The target is ureidoglycolate hydrolase from the Rhizobium/Agrobacterium group.

Target sequence: MISIVPQPLTQETFAPYGLVSGLTEVGSLLIEDAFGATEDAQKPVLQVVKIASPQQIVVIKQLEAHPFSAQTFLPLDMAPSLIVVCDWNGTEGPDVATLKAFVARPDQIITYHRGVLHHKITPLAALATFAMAMRQTGRGGDTVIYELGEPVGVDPSV

Starting nanobody, numbered sequentially along its chain: QLQLVESGGGLVQAGGSLRLSCTASGRGHTMGWFRQGPGKEREFVARINLSTDRIYYADSVKGRFTISRDNAKNTLYLQMNSLKSEDTAVYYCAASEGPVGARAQFYDSWGKGTRVTVSS

Every structure and binding outcome here comes from prediction, and none has been measured.

## S96→D

Does the S96→D mutant bind more tightly than the starting design, the first baseline?

No, it is predicted to bind less tightly, so the baseline stays. The binder's S96 only grazes the target's R114. An aspartate might seem a natural partner for that arginine, but the mutant has no reliable modelled pose, so contacts cannot explain the decline.

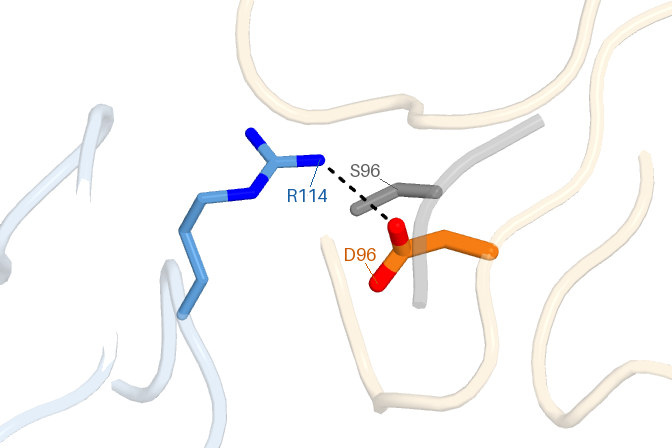
S96→D is shown beside the target's R114, with the old side chain gray, the new one orange and the target blue. These views use one predicted model apiece and draw its polar contacts as dashes; the description keeps to bonds found in a majority of the models.

## Y107→E

Should I expect Y107→E to boost binding?

No, expect a decline, and the tyrosine stays. The binder's Y107 also lies at the edge of the target's R114, and with glutamate there the binder cannot be placed with confidence. Being near an arginine is apparently not enough to make an acid useful.

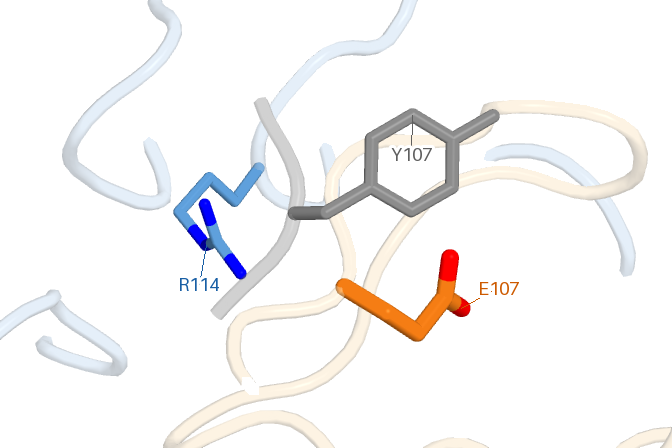
Y107→E is shown with the target's R114.

## P99→S

Does P99→S undermine what the baseline already does well?

No, it builds on it with a large predicted gain, and becomes the baseline. The binder's P99 rests against the target's H113 and V116, and its backbone hydrogen-bonds to W88. Serine instead lies against the target's P16 and Y17, forms a backbone-to-backbone hydrogen bond with P16, and hydrogen-bonds to D87. Proline has no backbone NH and restricts a loop's shape, so removing it may let this loop settle better. Elsewhere, the binder's N49 gains a hydrogen bond to the target's D87, while binder residues R103, Q105 and F106 give up some contact.

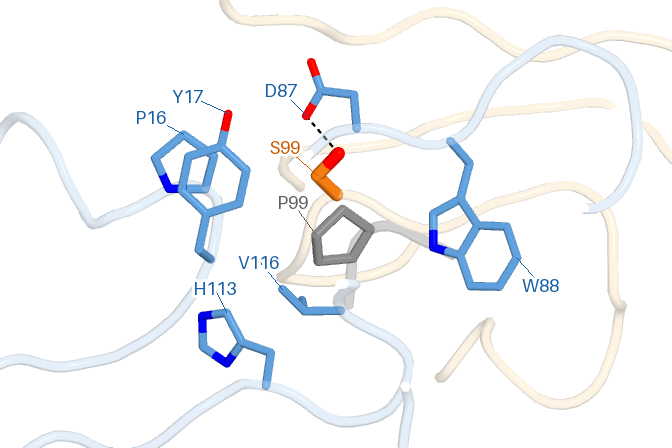
P99→S is shown among the target's P16, Y17, D87, W88, H113 and V116.

## F106→T

Does F106→T reduce the binder's affinity?

Yes, predicted affinity decreases, and the substitution is dropped. The binder's F106 presses against the target's P67, W88 and G115, whereas threonine only brushes P67 and R114. The pose shifts, and the binder's R54 moves its salt bridge from the target's D95 to D87. A small polar side chain probably cannot cover this largely nonpolar patch as a ring does.

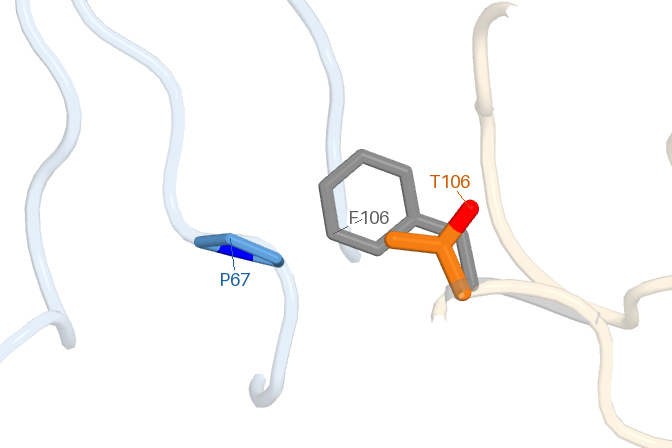
F106→T is shown near the target's P67, with the old binder laid onto the new pose.

## S99→A

Is S99→A affinity-enhancing, affinity-reducing or neutral?

It is predicted to be neutral, so serine stays. Alanine keeps the backbone hydrogen bond with the target's P16 and the packing against P16 and Y17. The hydrogen bonds from binder positions 99 and 49 to the target's D87 disappear at no evident cost. This suggests that the earlier gain owes more to removing proline than to adding a hydroxyl.

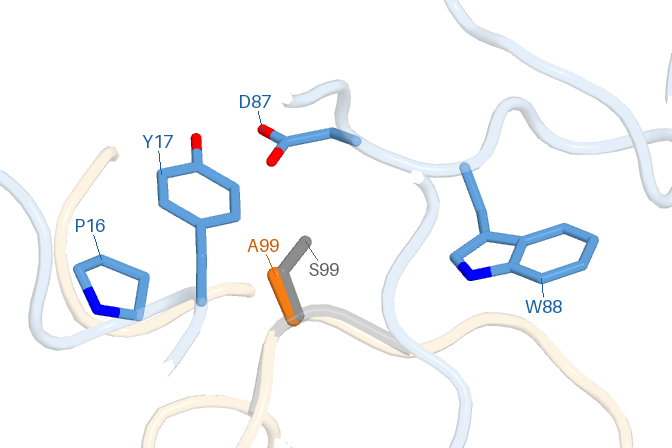
S99→A is shown with the target's P16, Y17, D87 and W88.

## S51→Y

Does the S51→Y mutant hold the target more tightly than the baseline does?

No, its modelled hold is weaker, and it is set aside. The binder's S51 scarcely reaches the target's P16. Tyrosine packs against that proline, but the binder's N49 loses its hydrogen bond to the target's D87. Since S99→A loses that bond harmlessly, the likelier problem is fitting a bulky ring into this loop.

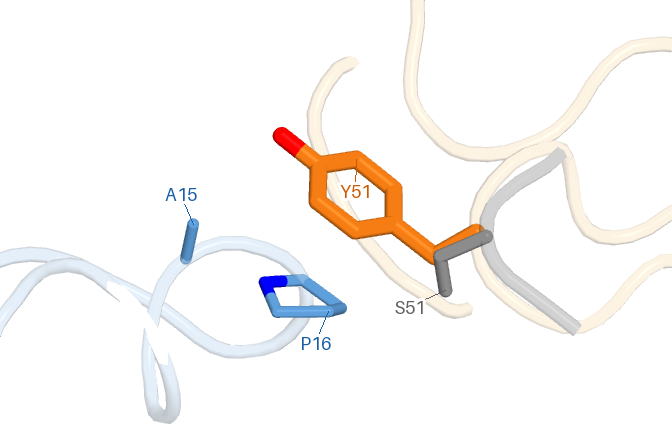
S51→Y is shown beside the target's A15 and P16.

## N49→K/Q105→W

Is N49→K/Q105→W likely to boost binding?

No, a decline is expected, and neither substitution is kept. At binder position 49, lysine replaces a hydrogen bond to the target's D87 with a salt bridge and packing, and also hydrogen-bonds to Y17. At binder position 105, tryptophan keeps the backbone hydrogen bond to the target's R114 and adds packing against P67 and F68. The binder's R54 loses touch with the target's T98. These mostly attractive contacts do not explain the result, and neither substitution can be singled out.

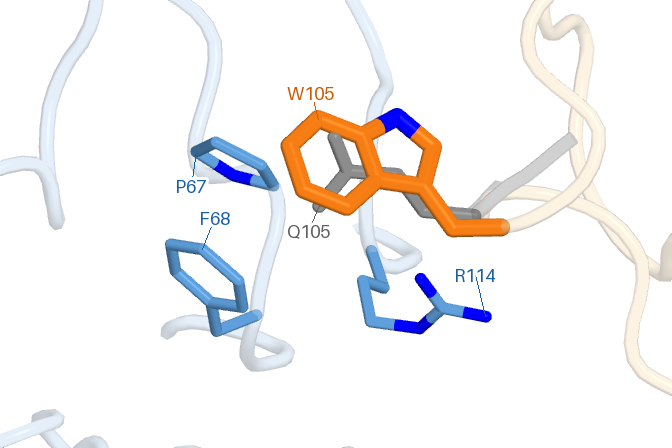
Q105→W is shown with the target's P67, F68 and R114.

## S51→G

Does S51→G undercut the baseline's strengths?

No, it is predicted to improve on them, and it joins P99→S in the baseline. Glycine, like serine, makes only glancing contact with the target's P16. Nearby, the binder's T52 takes over from N49 in hydrogen-bonding to the target's D87, and the binder's S99 stops packing against the target's P16. Glycine may help indirectly, by allowing a backbone shape that positions its neighbour better.

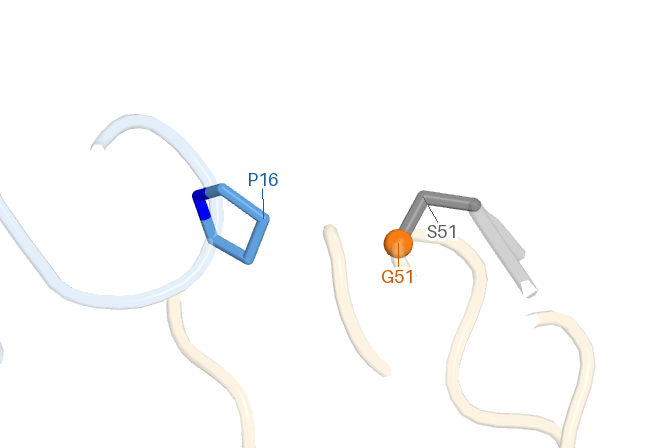
S51→G is shown next to the target's P16.

## R54→Y/G101→H

Does R54→Y/G101→H lower affinity for the target?

Yes, computed affinity falls sharply, and the baseline stands. The binder's R54 forms a salt bridge with the target's D95 and leans on T98, while the binder's G101 just skims the target's W88. The mutant has no dependable pose. Either the lost charge or the added bulk at position 101 could be responsible.

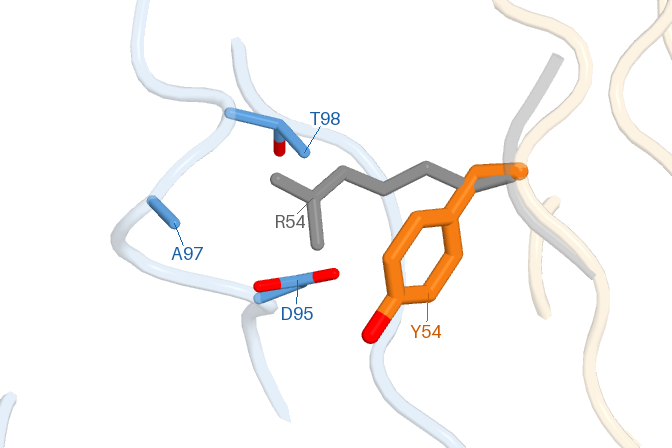
R54→Y is shown near the target's D95, A97 and T98, with the mutant laid onto the earlier design's pose.

## G51→Y/V100→Y

Does G51→Y/V100→Y count as enhancing, reducing or neutral for affinity?

It is strongly affinity-reducing in the prediction, and is discarded. In the baseline, G51 lightly touches the target's P16, and the binder's V100 sits against the target's G115. With both tyrosines, no trustworthy pose emerges. The result agrees with S51→Y, though each substitution's share is unknown.

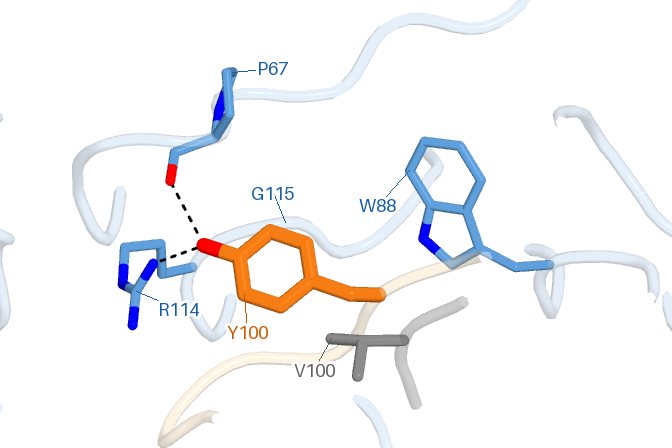
V100→Y is shown with the target's P67, W88, R114 and G115.

## F106→Y

Does the F106→Y mutant bind more tightly than the baseline?

No, it is predicted to bind about as tightly, so the baseline is unchanged. Tyrosine keeps the contact with the target's P67 but trades W88 and G115 for F68. As the pose shifts, the binder's T52 replaces H29 against the target's P16, and the binder's R54 loses its salt bridge to the target's D95 but packs against D87. Either ring seems to supply packing that threonine cannot.

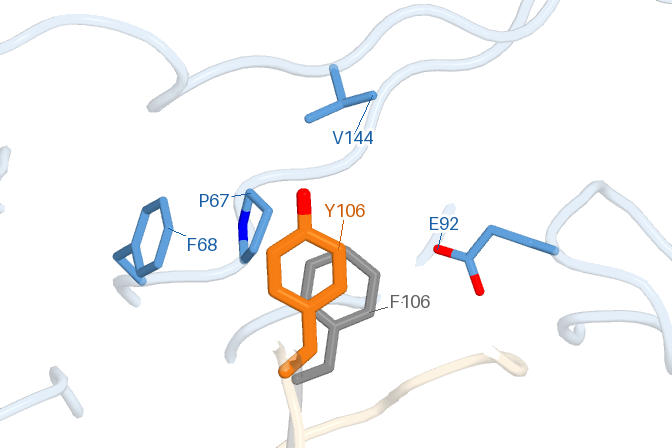
F106→Y is shown with the target's P67, F68, E92 and V144, with the old binder laid onto the new pose.

## V100→F/F106→Y

Should I expect stronger binding from V100→F/F106→Y?

No, expect a steep decline, and the pair is dropped. The binder's V100 contacts the target's G115, and phenylalanine spreads onto P67 and R114 as well. The binder's Y106 again meets the target's P67 and F68 in a shifted pose. Because F106→Y alone is neutral, the loss points to V100→F, by itself or in combination. Perhaps the larger side chain crowds the loop.

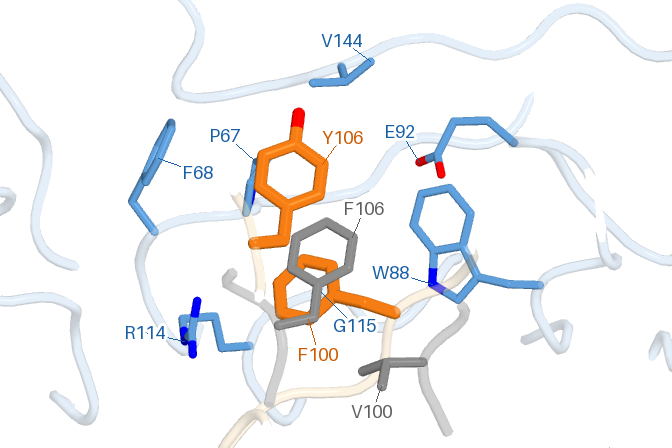
V100→F/F106→Y is shown among target residues including P67, F68, R114 and G115.

## V100→F/R103→P

Does V100→F/R103→P undermine the baseline's hold on the target?

Yes, it is predicted to weaken it severely, and is not carried forward. The binder's F100 again reaches the target's P67, R114 and G115, and the pose moves. The binder's R103 packs and forms a salt bridge with the target's E92, whereas proline gives up both and hardly meets T91. Losing that charge pair plausibly hurts, but its cost cannot be separated from that of V100→F.

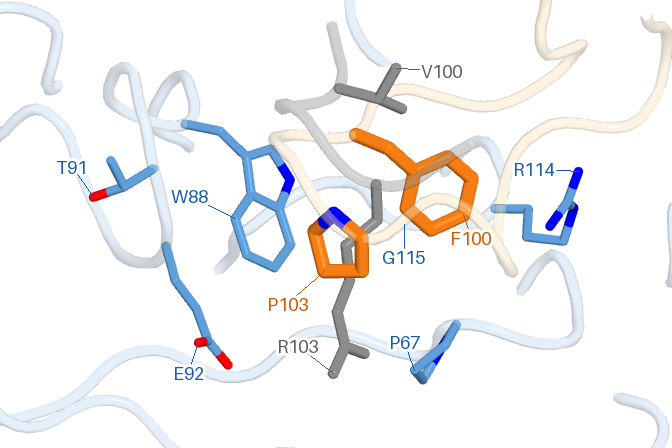
V100→F/R103→P is shown with target residues including P67, T91, E92, R114 and G115.

## R54→Y

Does R54→Y on its own reduce affinity?

Yes, predicted affinity drops greatly, so arginine stays. Tyrosine cannot reproduce the salt bridge from the binder's R54 to the target's D95, and the mutant's placement is uncertain. This substitution is thus enough for a large loss without G101→H. A positive charge probably suits the acidic patch formed by the target's D87 and D95.

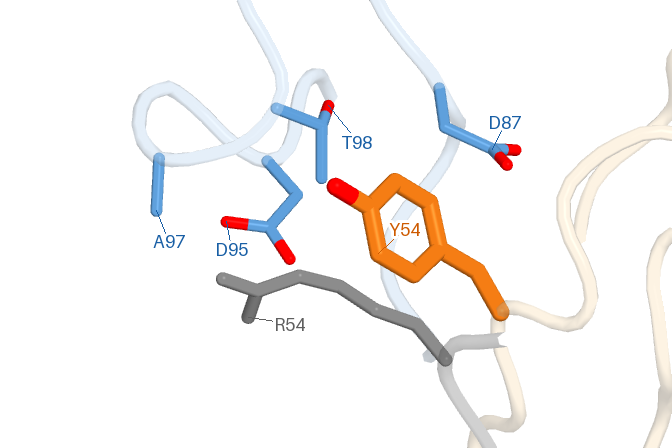
R54→Y is shown with the target's D87, D95, A97 and T98.

## G98→R

How should G98→R be classed, as affinity-enhancing, affinity-reducing or neutral?

It is computed to be strongly affinity-reducing, and glycine is retained. The binder's G98 has only faint contact with the target's P16, H113 and V116. Arginine packs against the target's H113 but brings its positive charge close to R114, so repulsion is a likely cause. Other contacts rearrange too, and the binder's T52 loses its hydrogen bond to the target's D87.

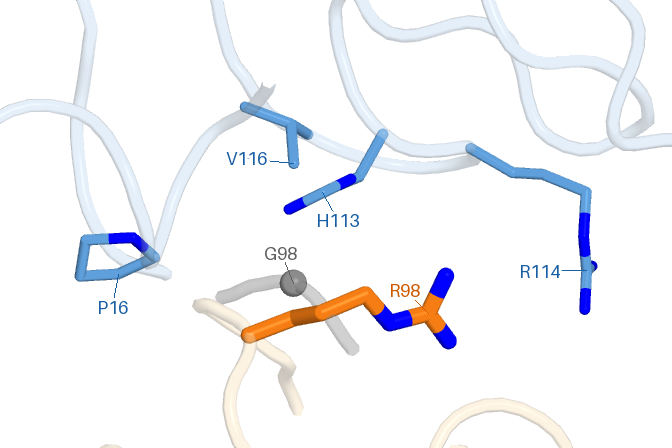
G98→R is shown with the target's P16, H113, R114 and V116.

## L50→G/F106→Y

Does the L50→G/F106→Y mutant bind more tightly than the baseline does?

Yes, it is predicted to bind more tightly, and both substitutions are kept. Binder position 50 has no steady target contact as either leucine or glycine, while Y106 keeps the target's P67 and exchanges W88 and G115 for F68. In the shifted pose, the binder's F44 meets the target's G90, and the binder's T52 settles against the target's P16 and Y17. The binder's H29 leaves the target's A15 and P16, and the binder's R54 loses its salt bridge to the target's D95. Since F106→Y alone is neutral, the gain appears to need L50→G, perhaps for loop flexibility, though it may need the tyrosine too.

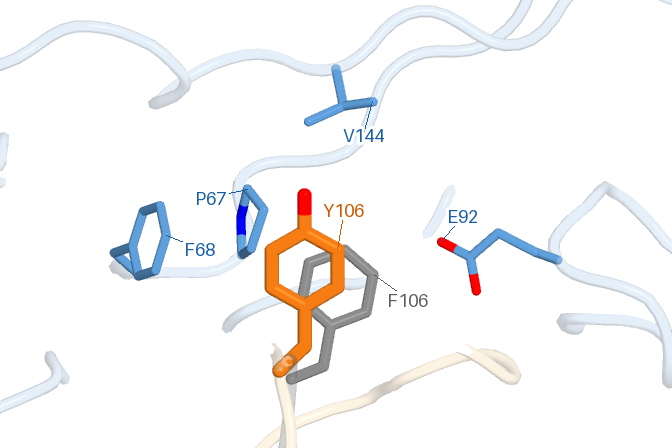
F106→Y is shown beside the target's P67, F68, E92 and V144, with the old binder laid onto the new pose.

## The overall best

Which design comes out on top?

The L50→G/S51→G/P99→S/F106→Y nanobody does. It has a confidently modelled interface and is predicted to bind far better than the start.

Its sequence is: QLQLVESGGGLVQAGGSLRLSCTASGRGHTMGWFRQGPGKEREFVARINGGTDRIYYADSVKGRFTISRDNAKNTLYLQMNSLKSEDTAVYYCAASEGSVGARAQYYDSWGKGTRVTVSS

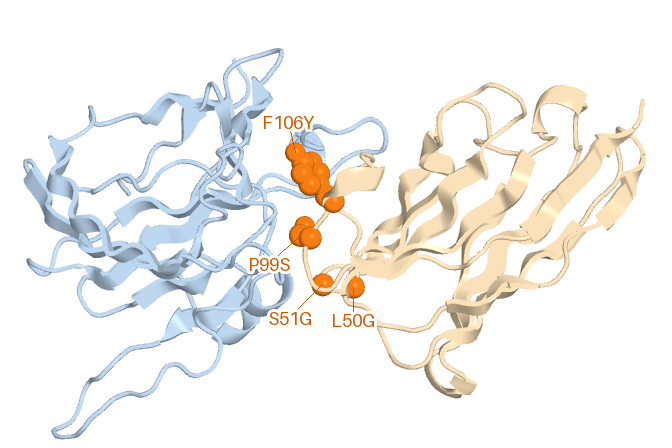
The whole final complex is shown with the target pale blue, the binder pale orange and the side chains that differ from the start as orange spheres.

What does this target want from a binder?

The predictions favor matched charges and hydrogen bonds along the target's D87–D95 loop. In the final model, binder residues R54, R103 and D108 form salt bridges with the target's D87, E92 and R114, respectively, although only R54 is tested alone. The binder's R47 hydrogen-bonds to the backbone of the target's W88 and N89, and binder residues T52 and Y56 hydrogen-bond to the target's D87 and D95, respectively.

On the binder, they also favor an aromatic ring at 106 against the target's P67, serine or alanine in place of proline at 99, glycine at 51 and, alongside Y106, glycine at 50. They disfavor acids at 96 and 107, arginine at 98, threonine at 106, tyrosine at 51 or 54, and probably aromatic rings at 100, which appear only in paired substitutions. Against this surface, a larger side chain often adds contacts while lowering predicted affinity.